# A nanobody against a helix and its flanking loops on a HAD family phosphatase

The surface covered by this nanobody was a short helix and its flanking loops, where exposed hydrophobic side chains lay beside a cluster of glutamates. It belonged to a HAD family phosphatase from Chloroflexota. All structures and binding effects described here were computed, not measured.

Target sequence: MIKAIIFDFGGVLLRTQNRQGRRKWEEKLGLEEWESEVFVFGSEMGTKAQMGEITNQRLWEWIGQRFSLSPQELTEFQHDFWAGDVLDSTLIDYIRSLKKYYQIAMISNASDSLRQNLKDRHHIADVFDLIVCSAEEQIMKPHKEIFLRTMERLGCGPAEAVFVDDSEPNIQAARKLGMVTVHFRPSTDVPSEFMKLGINGGKR

Starting nanobody: EVQLVESGGGLVQPGRSLTLSCAASGFTIDGYFLGWYRQAPGKQRELVAAIAGSWTGYADSVKGRFTISRDNAKNSIYLQMNSLRPEDTALYYCAAYELGRRRSYWGQGTQVTVSS

In silico complex, binder last:
């Protein structure tokens, strides 16, 4: 019986709807398409931020120094970088309905800014009984330890937990541990997938 | 001397799958922005999938059907292409970039043709 439902954040609950702000800066800075995302998430410094080895502030300072940006330009770049990201409020409302029956958790590969952003920018920190941030754990998905710590804190075994993530490596890692998984795509109807798993969200 | 060599292209029917490979030599792919690009006849070249560190990205047209992966031990990247469509027909290139540098390395391309 499912006791806990664990969500990824980026690519599931918060998704990039357009890249205009990122593309503007890529062109301005002479970067290839998607290279701005790579600097933030896939670079050595981006990886260090997600591992908690440096702060989110340090990551963005490094980006500003790398491109010789003024403080104002760096602030504008940061704003534009995130401007196309949109919270899936319908999915969030559905998840709130599940809290009556299930523990709701998040595992996110993210910098140390995650908790504050969930509270102050997105206003959804109260949705989750447990938030697991890679920077705080110093372990990232798909390493098994982040899943194991999460399930231990939730007081559930793998077969009692559903993990929802858009990343194939993360899904495979969770499945290898015996967790129930939903490999999320924007077209995924989460309530329908959960009904197949015996999860009664928003019923009646 | 840096080289990228693609393989795995061919003629396939719609709905079938192919796996493209790109073997790198002369550098270690770890730490690079690595991408698969494609160019159909008469079209501009487009980036369809990329990988850097733990990050991956996909063009909307291939998301959910294509998967990029990396094997550091073989110094290679792969593109698993499922549910192929005629519009996926193109010459597919592997490319590598040092982040924030304008230097890029390109393979010669491998042809993928999807037709009934």
């Amino acid at each position: 019986m499912i006791k806990a439902i664990i969500f990824d954040f980026g690519g599931v609950l918060l998704r990039t709807q357009n890249r205009q702000g990122r593309r503007k800066w890529e062109e301005k800075l002479g970067l290839e398409e998607w290279e701005s995302e790579v600097f933030v998430f896939g670079s050595e410094m981006g990886t260090k931020a997600q591992m908690g080895e440096i702060t989110n502030q340090r990551l963005w300072e490094w980006i500003g120094q790398r491109f010789s940006l003024s403080p104002q330009e760096l602030t504008e770049f940061q704003h534009d970088f995130w401007a196309g990201d949109v919270l899936d409020s319908t999915l969030i409302d559905y998840i709130r309905s599940l809290k009556k029956y299930y523990q709701i958790a998040m595992i996110s590969n993210a910098s140390d800014s995650l908790r504050q952003n969930l509270k102050d920018r997105h206003h959804i920190a109260d949705v989750f009984d447990l938030i697991v941030c890679s920077a705080e754990e110093q372990i990232m998905k798909p390493h098994k330890e982040i899943f194991l710590r999460t399930m231990e804190r939730l007081g559930c075994g793998p077969a009692e937990a559903v993990f929802v993530d858009d990343s194939e490596p993360n899904i495979q890692a969770a499945r290898k541990l015996g967790m129930v998984t939903v490999h999320f795509r924007p077209s995924t109807d989460v309530p329908s997938e959960f009904m197949k798993l015996g999860i009664n969200g928003g019923k009646r | 001397e840096v080289q990228l060599v693609e393989s795995g292209g061919g003629l396939v029917q719609p709905g079938r799958s192919l796996t493209l490979s790109c073997a790198a030599s002369g550098f270690t792919i770890d730490g690079y922005f690595l991408g698969w690009y494609r160019q159909a006849p008469g079209k501009q070249r487009e980036l369809v999938a990329a990988i850097a560190g733990s990050w991956t990205g996909y063009a909307d047209s291939v998301k959910g059907r294509f998967t990029i992966s990396r094997d550091n031990a073989k110094n290679s990247i792969y593109l698993q292409m499922n549910s192929l469509r005629p519009e996926d027909t193109a010459l597919y290139y592997c490319a590598a970039y040092e982040l924030g540098r304008r230097r890029s390395y390109w393979g010669q391309g491998t042809q993928v043709t999807v037709s009934s």

Residues are numbered sequentially along each chain, without an antibody numbering scheme. In the starting model, the nanobody's CDR2 lay over target W34, V38 and F41, CDR1 met target E35 and V38, and CDR3 reached from target G30 to S43. Each round tested substitutions on the baseline, the best design up to that point.

## The CDR loops along the target helix

Round 1 made the substitution R102K in CDR3, which was predicted to weaken binding. The arginine had rested against target G30 and hydrogen-bonded to its backbone, whereas lysine only grazed it. Since both are positive, the reach and hydrogen-bonding geometry of arginine probably mattered more than charge alone.

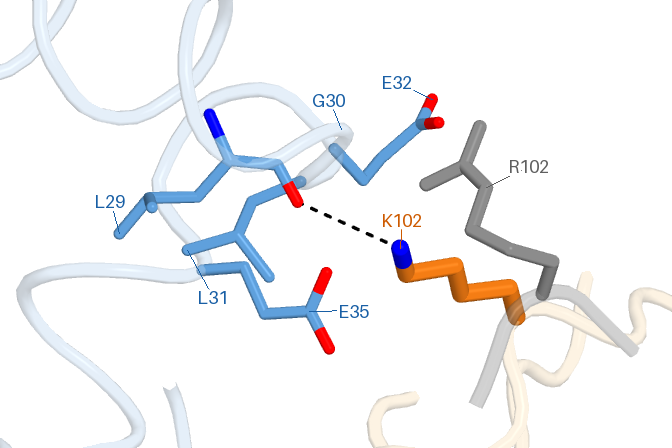
R102K beside target G30, L31 and E32, with the old side chain gray, the new one orange and target residues blue. These views use one predicted model apiece and draw its polar contacts as dashes; the discussion ignores those that don't recur across predictions.

Round 2 combined F33L in CDR1 with L99E in CDR3, and the variant was predicted to bind far more weakly. Binder F33 had covered target E35 and V38, and L99 had contacted those residues plus F39 and S43. The variant could not be placed reliably. A carboxylate near target E35 was a plausible liability, but the two effects were not separated.

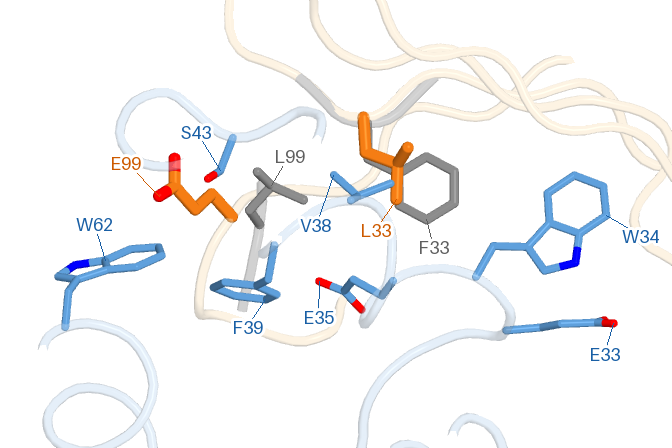
F33L and L99E, overlaid on the baseline pose, near target E35, V38 and F39.

In round 3, R102L was predicted to destabilize the complex greatly. No dependable binding geometry emerged. A leucine side chain cannot donate the hydrogen bond that arginine made to target G30, and unlike lysine it gives up the positive charge, which may have been useful near the target's glutamates.

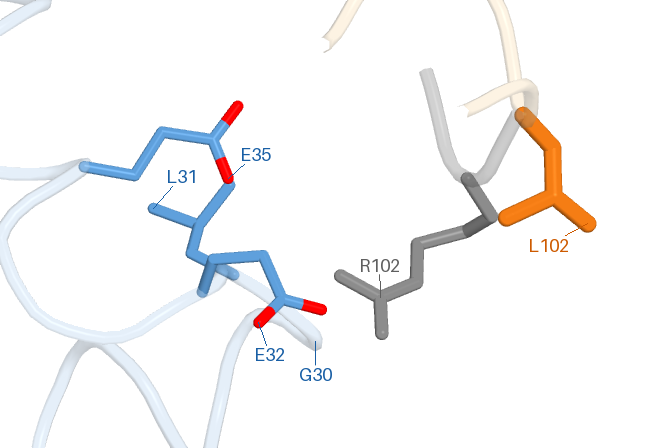
R102L, overlaid on the baseline pose, near target G30, E32 and E35.

Round 4 tried S104T in CDR3, with much weaker binding predicted. Neither serine nor threonine made a lasting contact with the target, and binder Y97 even gained one with target E35. The contacts did not explain this result.

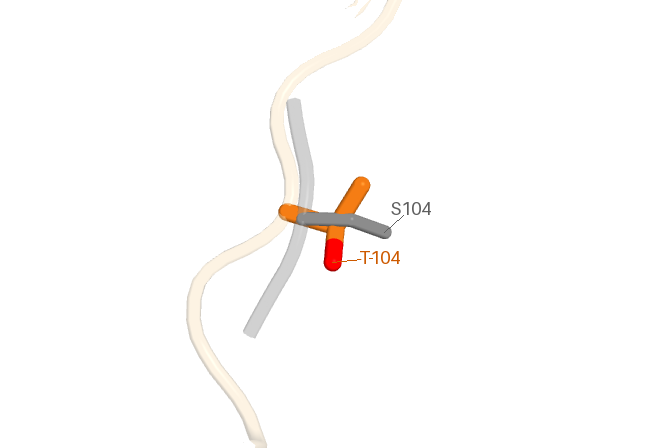
S104T, with no target residue near enough to be drawn.

Round 5 paired A52V in CDR2 with L99K, which together were predicted to weaken binding severely. Binder A52 had sat against target V38 and G42, but the variant's position was too uncertain to assign contacts. Lysine, like glutamate before it, may have been poorly suited to target V38 and F39, although the valine could also have contributed.

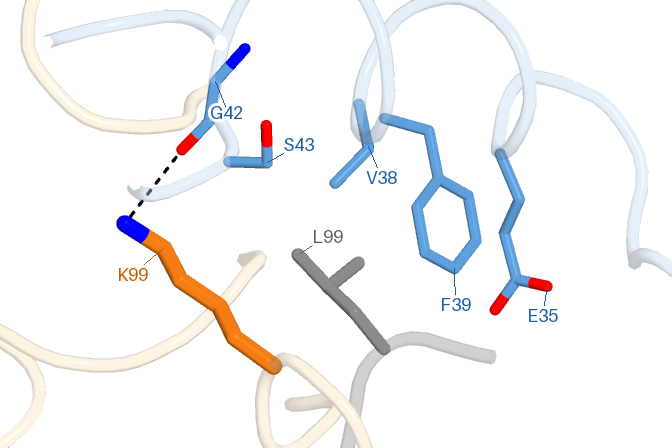
L99K near target E35, V38, F39 and S43.

Round 6 introduced F33G and, in CDR2, G57A; this design was predicted to bind more weakly. Glycine 33 hardly reached target V38, while alanine 57 settled against target W34. The nanobody shifted, so that its Y37 hydrogen-bonded to the backbone of target E33, its R45 formed a salt bridge with target E32, and its Y97 met target E35. Those gains apparently did not repay the loss of the phenyl ring and of hydrophobic packing nearby: binder A50 and W55 came off target W34, and A52 off target V38.

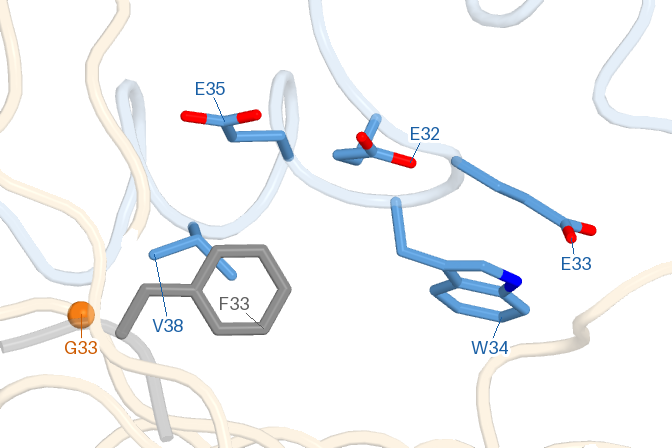
F33G near target W34, E35 and V38.

In round 7, the CDR3 substitutions G100Y and R102L were predicted to destabilize the complex sharply. The backbone of binder G100 had hydrogen-bonded to target E35 and R66, and the variant gave no trustworthy model for comparison. R102L had already been very costly alone, so little could be learned about the tyrosine.

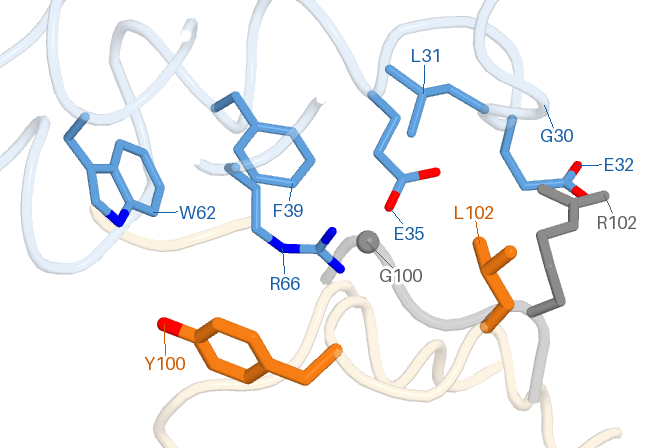
G100Y and R102L, overlaid on the baseline pose, near target G30, E35 and R66.

## Around target W34, E35 and V38

Round 8 brought together A50S in CDR2 and G100A, and predicted binding was far weaker. Binder A50 had lain against target W34; where the new residues lay was unresolved. A hydroxyl beside the indole ring or a methyl group restricting the CDR3 backbone could each have been responsible.

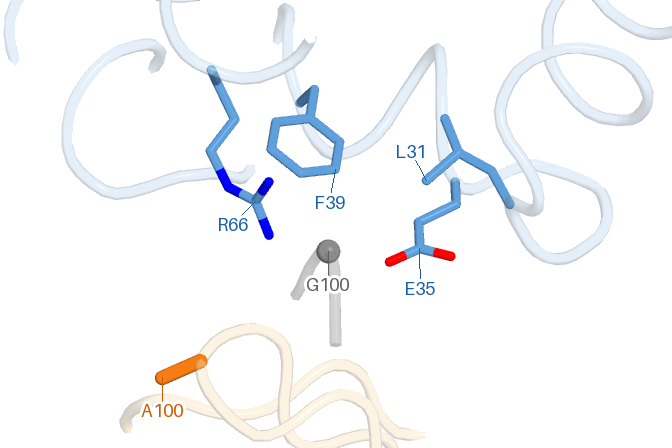
G100A, overlaid on the baseline pose, near target E35, F39 and R66.

Round 9 tested L99G alone, which was predicted to weaken binding greatly. Glycine removed the side chain that had spanned target E35, V38, F39 and S43, and the nanobody no longer docked convincingly. This suggested that the leucine was a hydrophobic anchor, though added loop flexibility may also have counted.

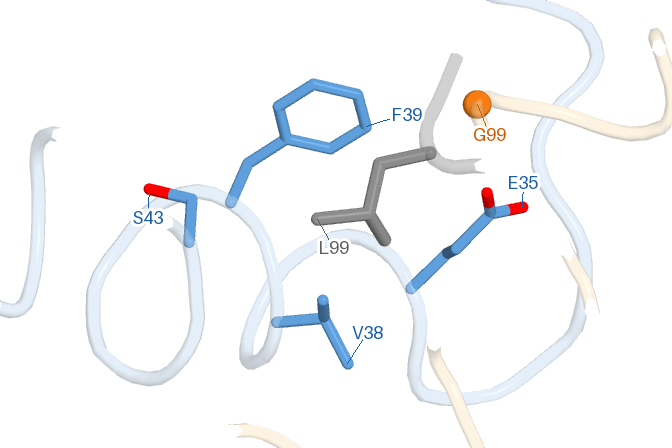
L99G near target E35, V38, F39 and S43.

With A50E in round 10, the complex was predicted to be much less stable. No reliable arrangement of the two proteins was found. Alanine's methyl group had fitted against target W34, and glutamate would presumably have pushed both bulk and charge into that nonpolar contact, close to target E33.

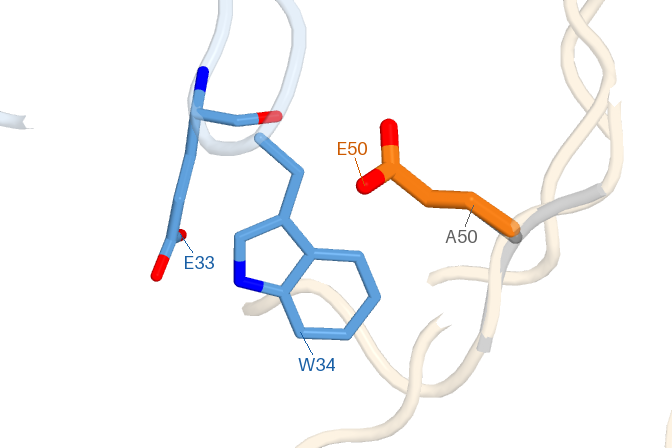
A50E, overlaid on the baseline pose, beside target E33 and W34.

Round 11 made the substitution Y97R in CDR3, which was predicted to strengthen binding. Arginine kept the tyrosine's contact with target E32 and added a salt bridge to target E35. Binder F33 and framework Y37 also closed onto target E32, the latter with a hydrogen bond. A long, positive side chain seemed to complement these glutamates and help its neighbors engage. Y97R was carried forward in the new baseline.

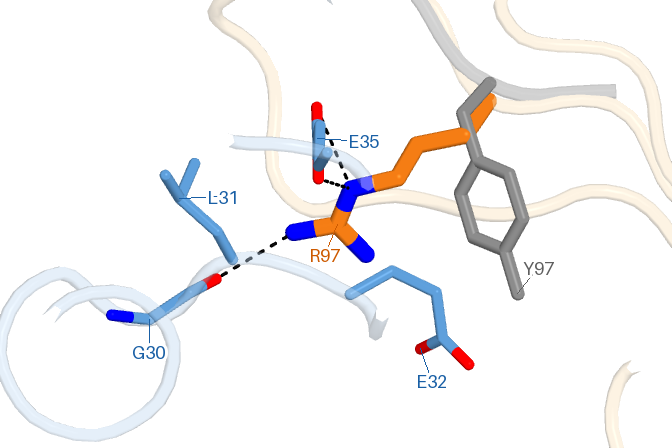
Y97R near target E32 and E35.

In round 12, A59Y in CDR2 was predicted to destabilize the complex. Alanine had nestled against target W34, yet the larger tyrosine only brushed it. The contacts of binder F33 and Y37 with target E32 also disappeared, suggesting that the ring could not be housed without disturbing the fit elsewhere.

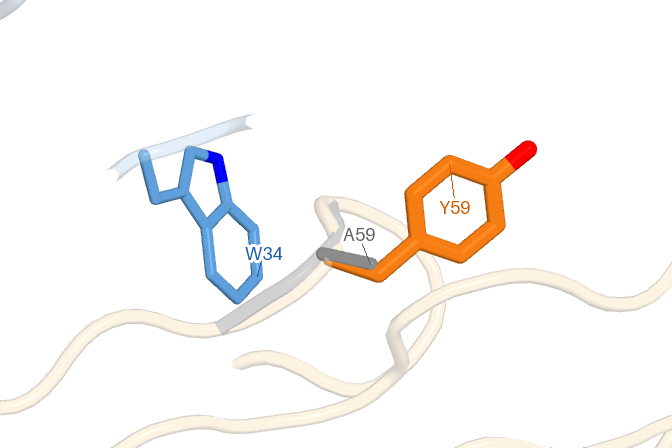
A59Y beside target W34.

Round 13 tried L99R, and the variant was predicted to bind far more weakly. Arginine hydrogen-bonded to the backbone of target G42 but gave up leucine's broad packing, and binder F33 and Y37 again lost target E32. The polar bond was apparently a poor exchange for covering target V38 and F39, even on an acidic surface.

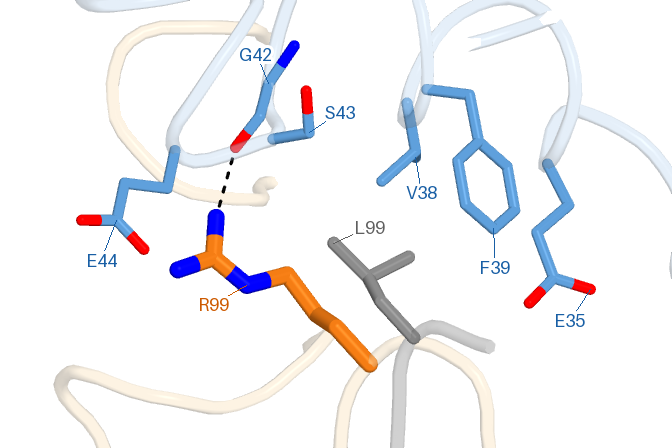
L99R near target V38, F39 and G42.

## CDR2 and the edges of the patch

Round 14 combined G53L in CDR2 with G100S, a pair predicted to weaken binding. Where glycine had scarcely met target G42, L53 formed a backbone-to-backbone hydrogen bond with it and leaned on target E44. Binder S54 gained hydrogen bonds to target T47 and the backbone of target F41. However, position 100 lost its backbone bond to target R66, and binder F33 and Y37 released target E32. The losses seemed to outweigh the gains, though neither substitution was tested alone.

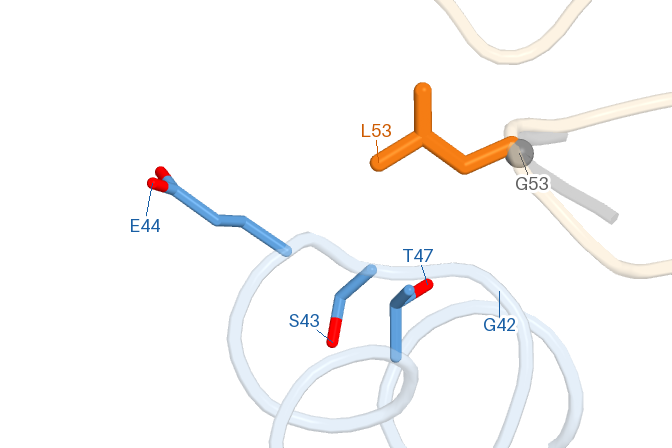
G53L near target G42, E44 and T47.

For A50Y in round 15, a large destabilization of the complex was predicted. Tyrosine reached target V38 as well as W34, but binder A52 lost target V38, and W55 lost target W34 and E37. The ring probably crowded out neighbors that had already covered this surface well.

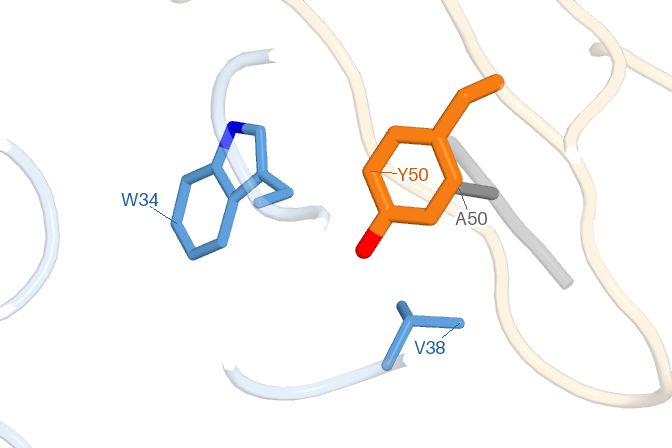
A50Y beside target W34 and V38.

Round 16 joined A52V with L99I, and weaker binding was predicted. Valine touched target G42 as well as V38, whereas the baseline alanine now reached only V38. Isoleucine held target V38 and F39 but not E35 or S43, and binder F33 and Y37 parted from target E32. The contacts pointed to a need for leucine's shape at position 99, without isolating that effect.

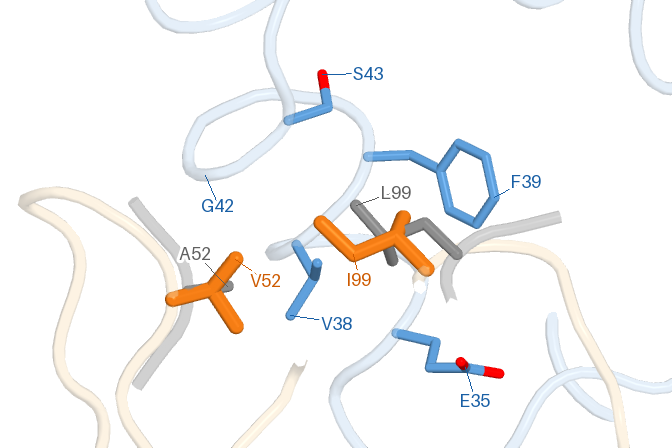
A52V and L99I near target V38, F39 and G42.

Round 17 paired A52M with S54L in CDR2, and the design was predicted to bind more tightly. Methionine lay across target V38 and G42. Serine 54 had only skimmed target F41 and M140, whereas leucine packed against M140 and P142 in a separate target loop. A wider hydrophobic contact, gained without losses elsewhere, was the likely reason. The credit belonged to the pair, and both substitutions entered the baseline.

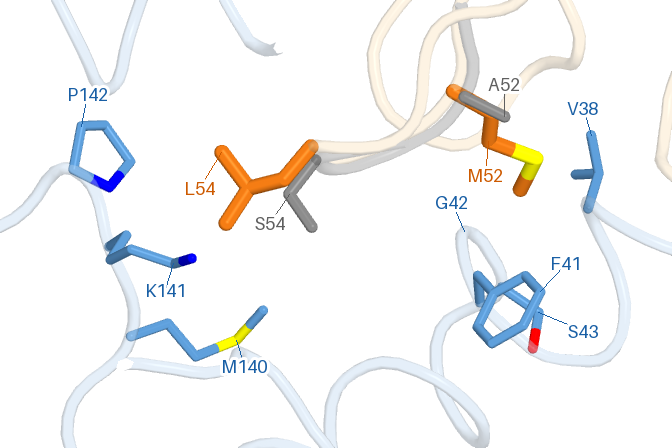
A52M and S54L near target V38, G42, M140 and P142.

In round 18, F33R was predicted to leave binding essentially unchanged. Arginine kept the contact with target V38, formed a salt bridge with target E32 and hydrogen-bonded to the backbone of target E33, while framework L47 lost its contact with that residue. The new polar bonds may only have offset this loss and the cost of desolvating a charge. The baseline kept F33.

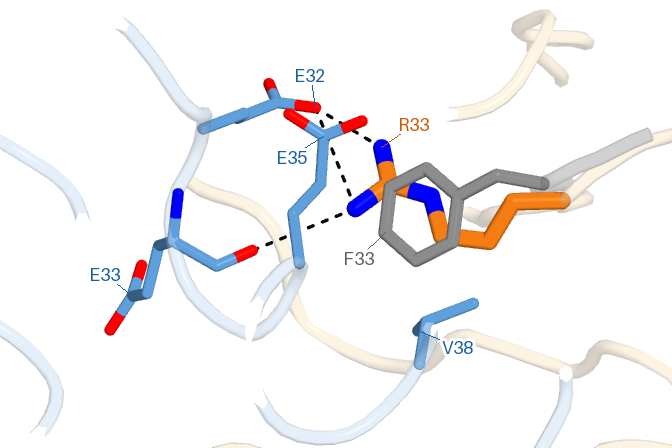
F33R near target E32, E33 and V38.

## The whole interface

The best design overall carried A52M, S54L and Y97R. It was predicted to bind far more tightly than the starting nanobody, and its interface was modelled with confidence.

Final nanobody: EVQLVESGGGLVQPGRSLTLSCAASGFTIDGYFLGWYRQAPGKQRELVAAIMGLWTGYADSVKGRFTISRDNAKNSIYLQMNSLRPEDTALYYCAARELGRRRSYWGQGTQVTVSS

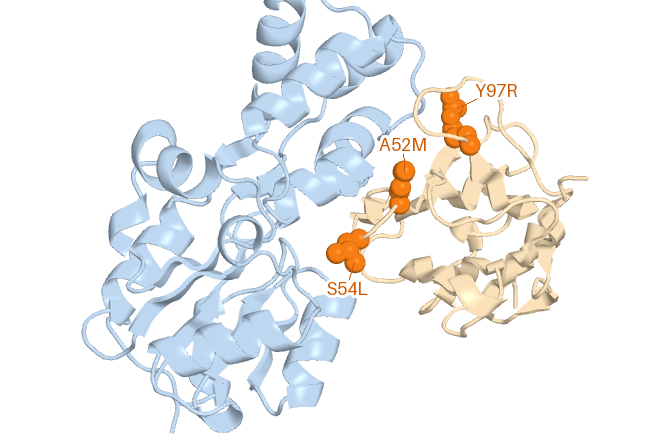
The final complex, with the target pale blue, the binder pale orange and the side chains changed by A52M, S54L and Y97R as orange spheres.

The predictions favored a close hydrophobic fit along the target helix. Binder L99 covered target V38 and F39, and every variant that replaced it fared worse. Target W34 was enclosed by binder L47, W55, A50 and A59, with small side chains preferred at 50 and 59. Larger nonpolar residues suited positions 52 and 54 as a pair, extending the interface to target M140 and P142.

At the acidic edge, the models favored arginine at 97, which finally formed salt bridges with both target E32 and E35, supported by binder Y37. Position 33 accepted phenylalanine or arginine, both long enough to reach target V38. Binder G100 was best left in place, although it was only changed in pairs, as were R102 and, for unclear reasons, S104. The changes to avoid were charge or a missing side chain at 99, charge or bulk at 50, bulk at 59, and new contacts gained at the expense of those around target E32 and W34.